# Minibinder mutations against an SMI1/KNR4 family protein

The target is an SMI1/KNR4 family protein from Polyangium, possibly a single domain of it.

Target sequence: MSIASVTKLLPKPARPEGASAKFGWAEVEGLFGHGLPSDYKAFIEEYGAGCLGGFVWILSPFAEELGAQLGRQSLARLEHLALLGSDSRFQMETSDPVVAPLLAKQAERRAALAAYPPRGQKWIAWAVLGDGGALYWLGVGAPDRWKVVYLGPPGEDGICPMPVELGGSTSAVLAALLSGKSQLPGAPEGFPGAPLGYVPVSKKKPPKWKAPAPVPVNKAMIQVVKLKKHRR

Starting minibinder: MDEEKEELVEEFLKALREIHKIYFSFTSRSYEENVKLAKEYVKKAIEKFKELYEKSGSDSLRSVIKLFIDKLSLVLKSI

Modelled complex:
């Protein structure tokens, strides 16, 4: 799938970060157990991991910074979403006559969020947002048909809003954001800004970060890259 | 009493929002630094609610505070 709709709007960085590594897409997709969207892969090859308009951070499986690493962020987001949205252990029930009504406003949305992500569907974060939200792929079967879904951060009621499907492929969503035809709720005024630019993740002041070692196959933690059902 | 419980709910929900923001926001900090700061925030929130628990003279208020301590403890264990 072509990324021309993006490349005509967004200048390429002189020094992309996480656009490649000693391993390639075959190794990445082998560890996932499935392919990834072809337009996303083409975008990463040209742009790497980086930031649009100071707000949208695109993740790469080749990024050395774990906060920009596709597998690490996707796993962390699945665990966090399960805890705050769908995990029954976090359900907020009480018989207290003052507190129960205050929490009841959330009950219908908590129940609906408990169904996300649906079992058996791919739920992979590919971009993270400055307000704590993220963009995900949601799908079954061929990666180029996966949907792009926005999930915002928790609101005043302490619960994430319902996920919102965005129209189009990964590259179509990016082009719509870059052209101003689509807006994310938490985006700062003037996003994506002018002139358009893509800031590679390495321009941040990185901590003492080290590339993660592969997790042994006999450990449950091997799931960082392969993405498995939610932990508890 | 009703106002105190409403304030506890507001503080608890605020804590959840801040934990999420710290844990997932892309900033100048690394992922490891975000995890560390989120854990520190959760621990401080738990300590604050424990202090309120000990100072409370009401069983119903203590029951509410314990609910929030238990949920924050679950968050701490999970991150």
């Amino acid at each position: 799938m072509s990324i021309a709709s993006v490349t005509k709007l967004l200048p390429k960085p002189a020094r992309p970060e996480g656009a490649s590594a000693k391993f390639g897409w075959a190794e990445v997709e082998g560890l996932f157990g499935h392919g990834l969207p072809s337009d996303y892969k083409a975008f990463i090859e040209e742009y790497g991991a980086g930031c649009l308009g100071g707000f949208v951070w695109i993740l790469s499986p080749f990024a050395e910074e774990l906060g920009a690493q596709l597998g690490r962020q996707s796993l962390a987001r699945l665990e966090h979403l399960a805890l705050l949205g769908s995990d029954s252990r976090f359900q907020m029930e009480t018989s207290d006559p003052v507190v129960a009504p205050l929490l009841a406003k959330q009950a219908e949305r908590r129940a609906a969020l408990a169904a996300y992500p649906p079992r058996g569907q791919k739920w992979i974060a590919w971009a993270v947002l400055g307000d704590g939200g993220a963009l995900y792929w949601l799908g079954v079967g061929a990666p180029d048909r996966w949907k792009v879904v926005y999930l915002g951060p928790p609101g005043e009621d302490g619960i994430c809003p319902m996920p919102v499907e965005l129209g189009g492929s990964t590259s179509a969503v990016l082009a719509a954001l870059l052209s101003g035809k689509s807006q994310l709720p938490g985006a700062p005024e003037g996003f994506p800004g002018a002139p358009l630019g893509y800031v590679p993740v390495s321009k941040k002041k990185p901590p003492k970060w080290k590339a993660p070692a592969p997790v042994p196959v006999n450990k449950a933690m091997i799931q960082v890259v392969k993405l498995k059902k939610h932990r508890r | 009493m009703d106002e105190e419980k409403e304030e506890l709910v507001e503080e608890f929900l605020k804590a959840l929002r801040e934990i999420h923001k710290i844990y997932f926001s892309f900033t100048s900090r690394s992922y490891e630094e975000n995890v560390k700061l989120a854990k520190e925030y959760v621990k401080k929130a738990i300590e604050k609610f424990k202090e309120l628990y000990e100072k409370s003279g009401s069983d119903s208020l203590r029951s509410v505070i314990k609910l929030f301590i238990d949920k924050l403890s679950l968050v701490l264990k999970s991150i």

All structures and binding outcomes here are computed predictions, not measurements.

## 1. F to T at position 26

With F to T at position 26, in a binder loop, predicted binding stays level with the starting design. F26 lies against target W57, G67, A68, V128 and V201, while the smaller threonine keeps only V128 and the binder repositions. The contacts do not explain why this loss costs so little. F26 stays.

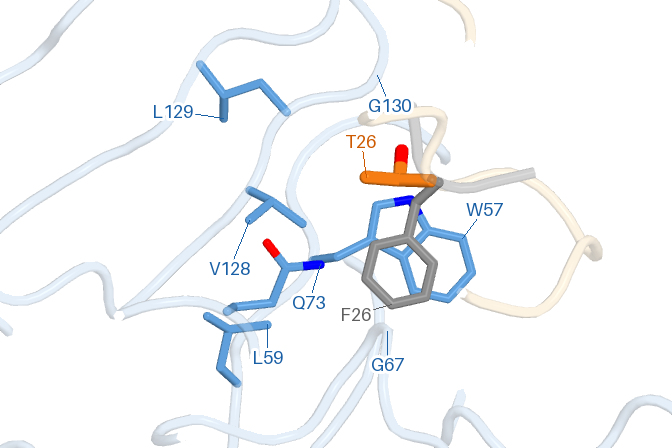
F to T at position 26 near target W57, G67 and V128, with the old side chain gray, the new one orange and target residues blue. In every panel, a dashed line is a polar contact in that particular model; only those that persist from model to model count as bonds in the text.

## 2. Y to I at position 23

Changing Y to I at position 23, in the binder's first helix, makes no real difference to the prediction. Tyrosine only grazes target A76, whereas isoleucine rests against target H80. The binder moves and its Y31 leaves target L66, so gain and loss may cancel. The mutation is dropped.

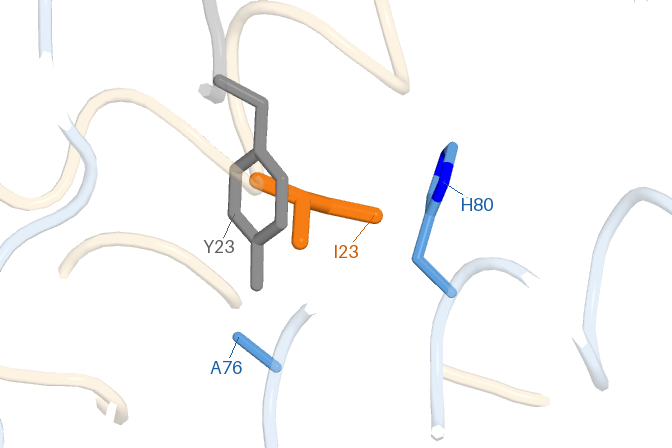
Y to I at position 23, beside target A76 and H80.

## 3. L to R at position 74

L to R at position 74, in the binder's third helix, is expected to bind about as well as the start. Leucine's packing against target R89 and F90 gives way to a hydrogen bond with the R89 backbone, in an altered pose. The exchange appears even, and L74 remains.

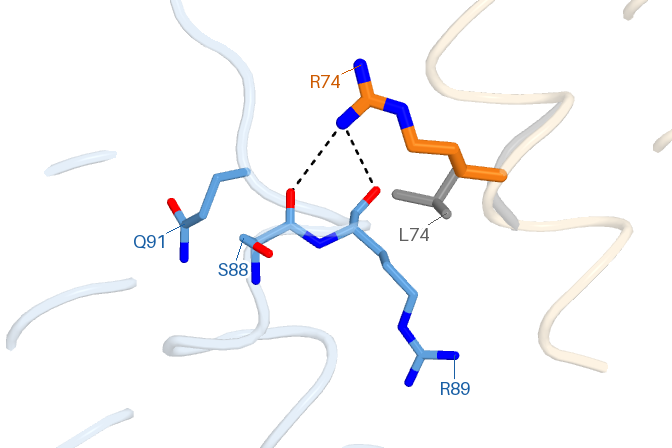
L to R at position 74, with target S88, R89 and Q91.

## 4. L to I at position 74

The model rates L to I at position 74 a tie with the start. Isoleucine still meets target R89 but loses F90. Since arginine also gives up F90 without penalty, that contact seems dispensable from this position. The starting design is retained.

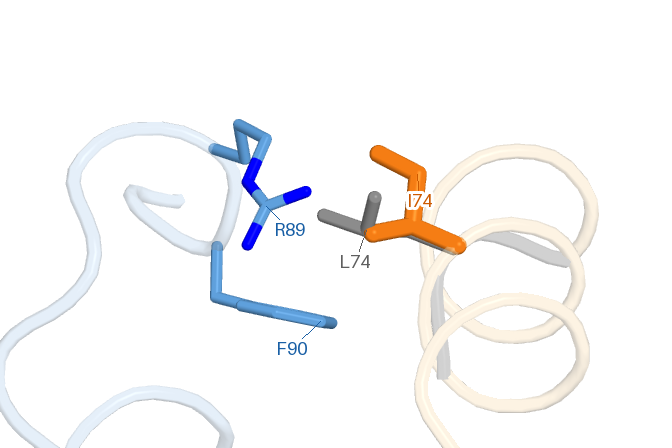
L to I at position 74, next to target R89 and F90.

## 5. K to H at position 71

Predicted binding holds steady with K to H at position 71, in the third helix. Lysine hydrogen-bonds to the backbone of target R89 and Q91 and lies along F90 and M92. Histidine keeps only the packing, but the binder resettles and its S78 reaches target F90, which may compensate. K71 stays.

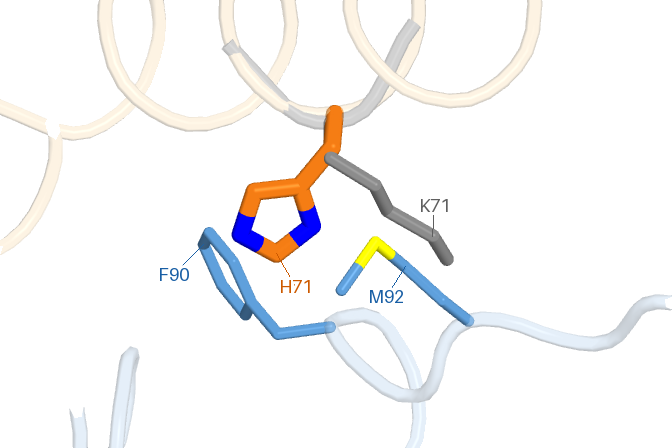
K to H at position 71, against target F90 and M92.

## 6. H to I at position 20

H to I at position 20, in the first helix, is predicted to bind far worse than the start. Histidine hydrogen-bonds to target H80 and the G132 backbone, and sits against P153 and P154. Isoleucine's side chain can form neither bond and meets target F90 instead. The binder is displaced, with its F26 losing target A68 and its Y31 losing target R72. The polar ring probably helps fix the helix in place, and it is retained.

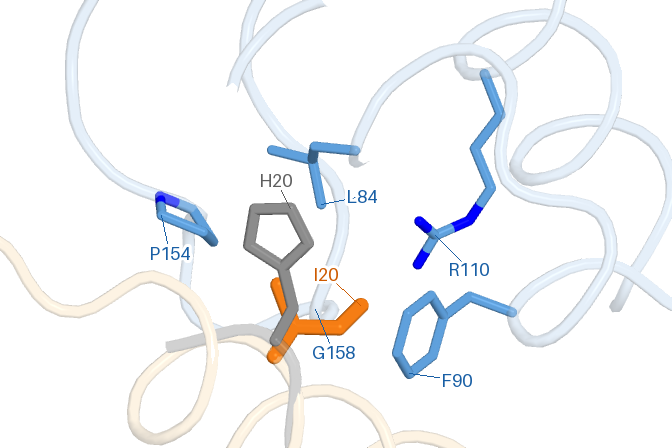
H to I at position 20, among target L84, F90, P154 and G158.

## 7. E to R at position 33

E to R at position 33, in the second helix, leaves the prediction essentially unchanged. Neither residue has a lasting contact with the target. Binder E32 no longer sits near the like charge of target E65, but this brings no evident benefit. The mutation is not kept.

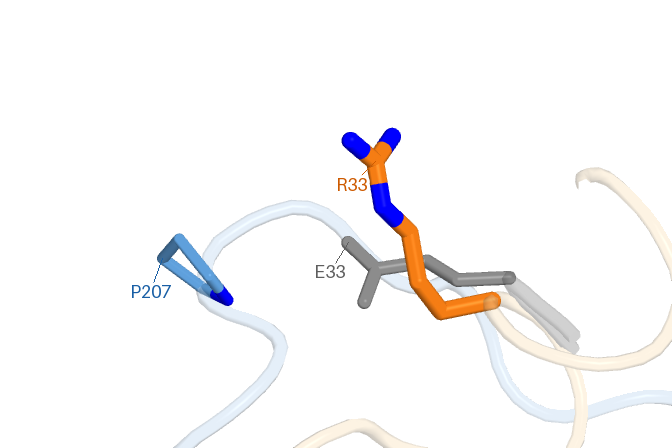
E to R at position 33, shown with target P207.

## 8. T to G at position 27

With T to G at position 27, in the loop after the first helix, the design comes out ahead of the start in the prediction. Threonine has no stable target contact, and glycine only brushes target W57 and P206. However, the binder adjusts and the backbone of its F26 gains a hydrogen bond to target W57. Glycine's flexibility may let the loop adopt this fit. This becomes the best design so far, and G27 is carried forward.

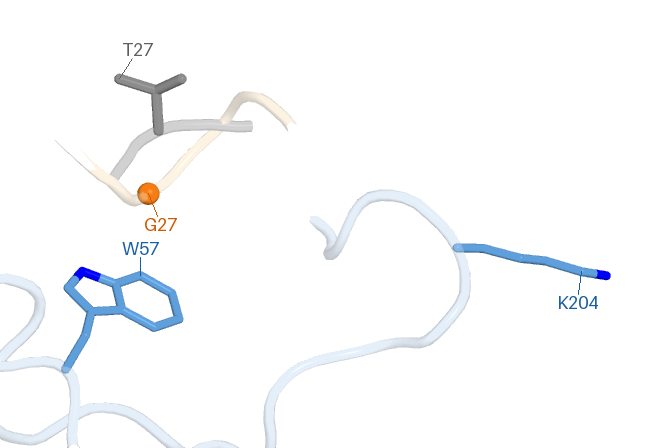
T to G at position 27, near target W57 and K204.

## 9. G to N at position 27

G to N at position 27 is expected to give a weaker binder than design 8. Asparagine makes only glancing contact with target W57 and G130, in place of glycine's with W57 and P206, and the binder moves. As both threonine and asparagine trail glycine, the loop seems to fit best without a side chain here. G27 stays.

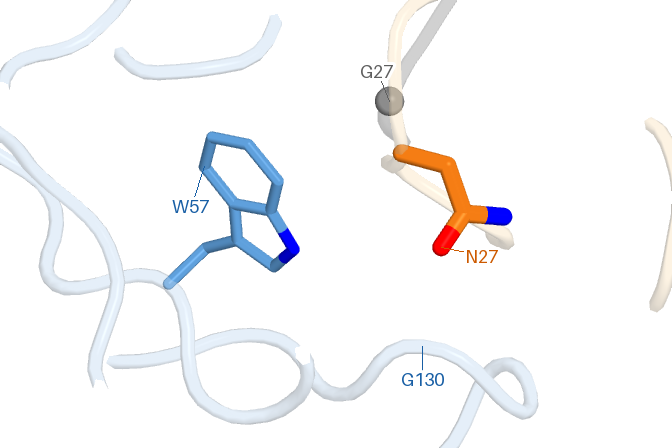
G to N at position 27, beside target W57 and G130.

## 10. L to F at position 16

By the model, L to F at position 16, in the first helix, makes the binder less likely to bind than design 8. Leucine lightly touches target F90 and G158. Phenylalanine reaches target L84, but the binder sits differently, suggesting that the ring is too bulky for the existing fit. The mutation is discarded.

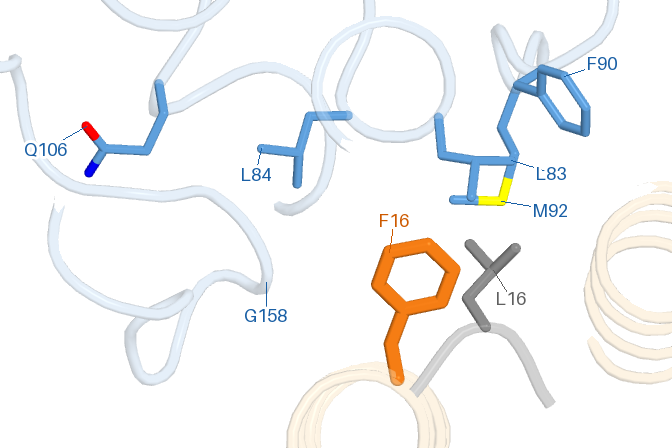
L to F at position 16, surrounded by target L83, L84, F90 and M92.

## 11. L to P at position 67

L to P at position 67, in the third helix, comes out behind design 8 in the prediction. Leucine rests on target T94, while proline only skims M92. The binder reorients: its V75 gains target L84, but its K5 and L74 lose target V99 and R89, respectively. Proline lacks the backbone NH used in helical hydrogen bonding and may distort the helix. L67 remains.

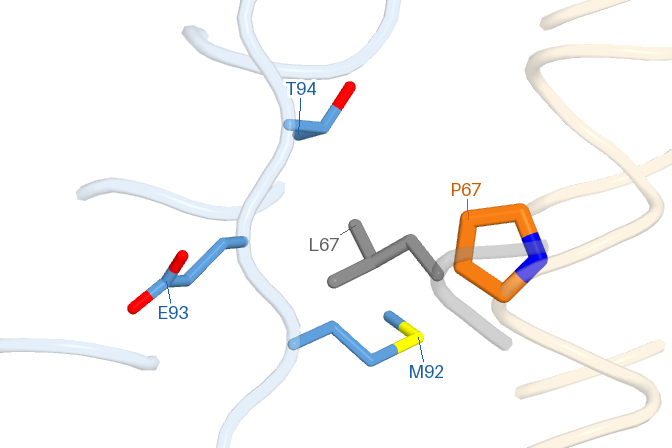
L to P at position 67, facing target M92, E93 and T94.

## 12. L to F at position 13

L to F at position 13, in the first helix, is predicted to bind much better than design 8. Phenylalanine keeps leucine's contacts with target Q106 and D157 and adds L103. As the binder resettles, its R17 gains a hydrogen bond to the backbone of target E156, though its V64 and L67 leave target D96 and T94. The larger ring plausibly fills the space between the target's helix and loop more completely. This is now the best design so far, carrying F13 and G27.

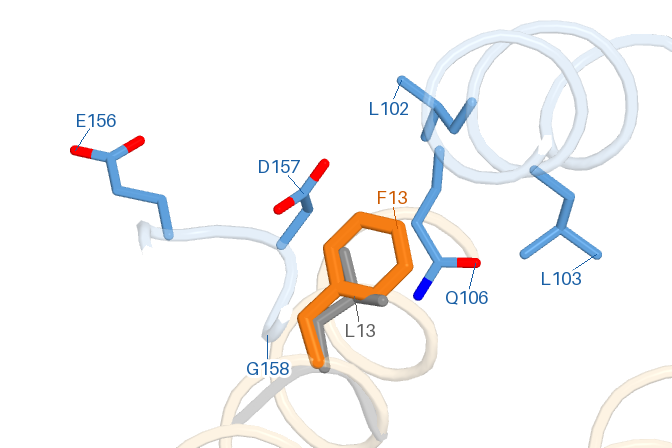
L to F at position 13, between target L103, Q106 and D157.

## 13. L to F at position 67

The design with L to F at position 67 is expected to be a weaker binder than design 12. Leucine now touches target M92, and phenylalanine extends to E93, T94 and L103 as well. Despite further gains along the first helix, binder F68 loses target L103 and binder F26 loses target V128. The new ring may crowd out its neighbour, so wider contact need not mean a better fit. L67 is kept.

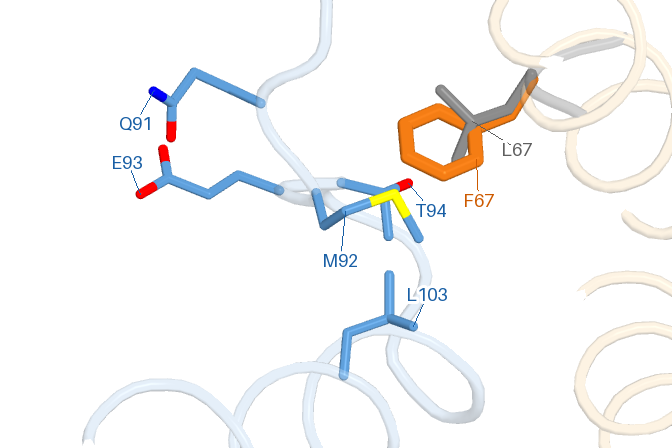
L to F at position 67, with target M92, E93, T94 and L103.

## 14. S to N at position 78

S to N at position 78, near the end of the third helix, draws level with design 12 in the prediction. Asparagine turns serine's faint contact with target L83 into a fuller one, but a polar amide probably gains little against leucine. The mutation is left out.

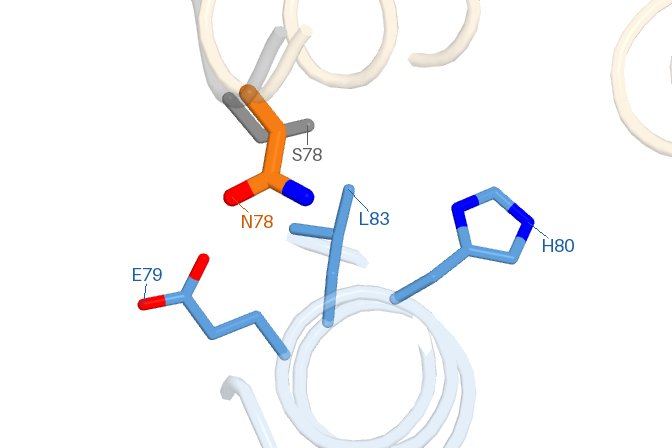
S to N at position 78, near target E79, H80 and L83.

## 15. Y to W at position 31

With Y to W at position 31, in the second helix, the binder is predicted to bind about as well as design 12. Both residues hydrogen-bond through their backbone to target E65 and lie against L66, G67 and R72. Tryptophan adds target A76, but binder F26 loses its hydrogen bond to target W57, perhaps offsetting the gain. Y31 stays.

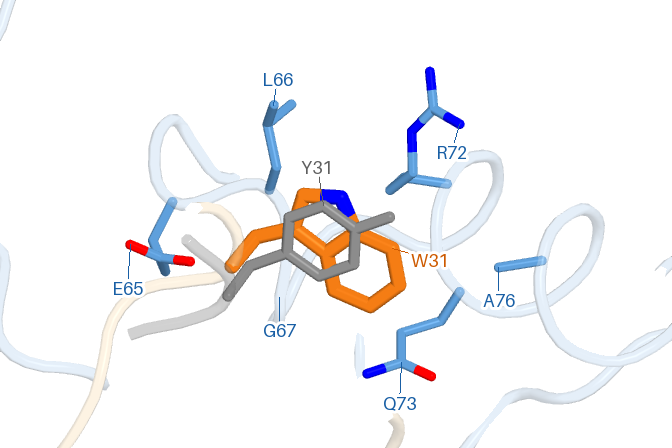
Y to W at position 31, alongside target E65, L66, R72 and A76.

## 16. K to Q at position 71

K to Q at position 71 falls behind design 12 in the prediction. Glutamine keeps the packing against target F90 and M92, but swaps lysine's hydrogen bonds to the R89 and Q91 backbone for one to the F90 backbone. Histidine gives up lysine's bonds without penalty in design 5, so their loss alone is an incomplete explanation. Here binder F68 also loses target L103, which may outweigh the contacts gained elsewhere. K71 is retained.

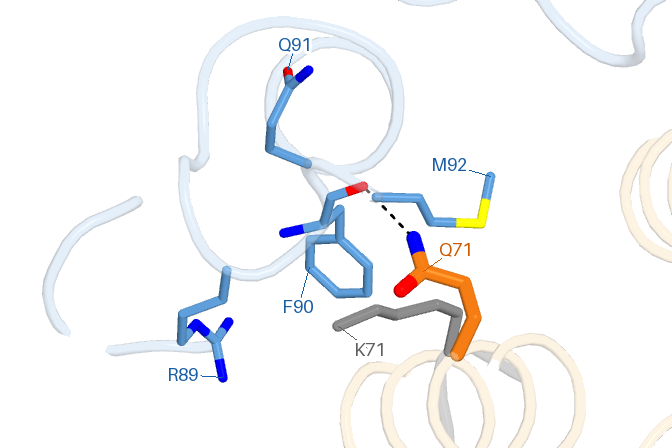
K to Q at position 71, by target R89, F90, Q91 and M92.

## 17. F to Y at position 68

By the model, F to Y at position 68, in the third helix, leaves the binder far less likely to bind than design 12. Phenylalanine sits against target L103, whereas tyrosine meets M92 instead. The only chemical addition is a hydroxyl, which is probably costly to bury among these nonpolar side chains. The mutation is dropped.

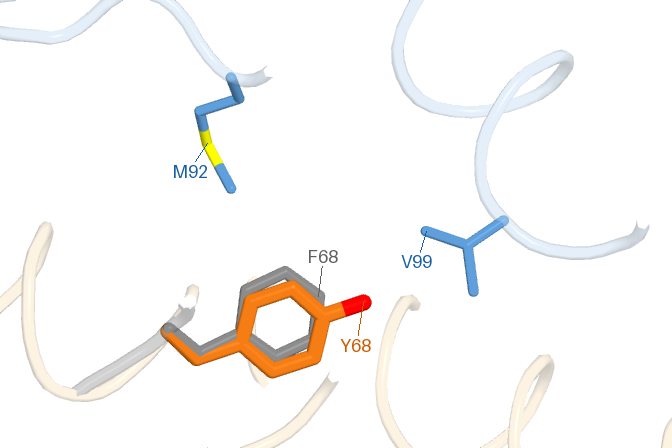
F to Y at position 68, next to target M92 and V99.

## 18. F to L at position 26

F to L at position 26 is expected to give a much weaker binder than design 12. Leucine keeps target W57, G67 and V128, but loses E65, A68, V201 and the backbone hydrogen bond to W57. Binder F24 also loses its hydrogen bond to target R77, and binder F68 moves from target L103 to M92. Threonine is tolerated here in the starting design, so the ring may matter mainly once G27 and F13 have altered the fit. F26 stays.

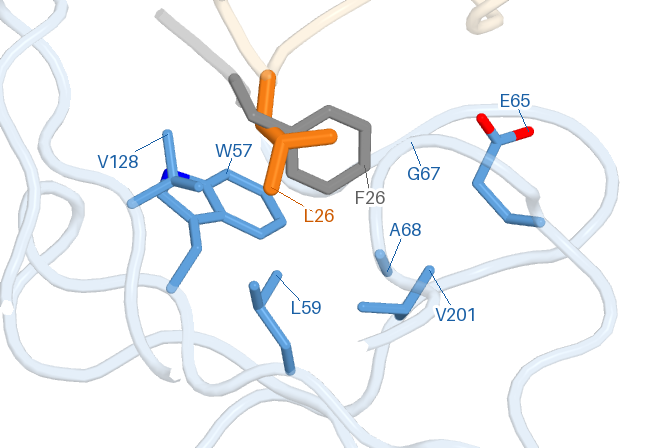
F to L at position 26, among target W57, G67, A68, V128 and V201.

## What the predictions favor

The best design overall is design 12, with T to G at position 27 and L to F at position 13. It is predicted to bind far better than the start, and its modelled interface is confident.

Final sequence: MDEEKEELVEEFFKALREIHKIYFSFGSRSYEENVKLAKEYVKKAIEKFKELYEKSGSDSLRSVIKLFIDKLSLVLKSI

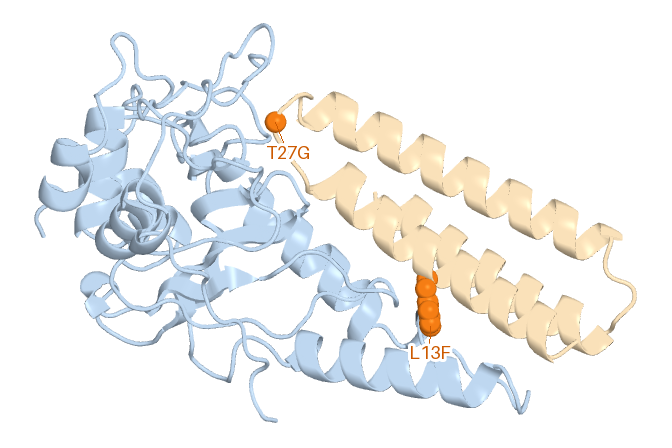
The final complex, with the target pale blue, the binder pale orange and side chains that differ from the start as orange spheres.

On the binder's first helix, the predictions favor an aromatic ring at position 13, reaching target L103, and a hydrogen-bonding histidine at 20, by the target G132 backbone. In the following loop they favor glycine at 27 and, in the final design, phenylalanine at 26, spread over target W57, V128 and V201. On the third helix they favor leucine at 67 by target M92, phenylalanine at 68 against target L103, and lysine over glutamine at 71, beside the target backbone from R89 to Q91.

Binder positions 23, 31, 33, 74 and 78 tolerate the substitutions tried, without predicted gain. The predictions argue against phenylalanine at 16, isoleucine at 20, leucine at 26, threonine or asparagine at 27, proline or phenylalanine at 67, and an added hydroxyl at 68.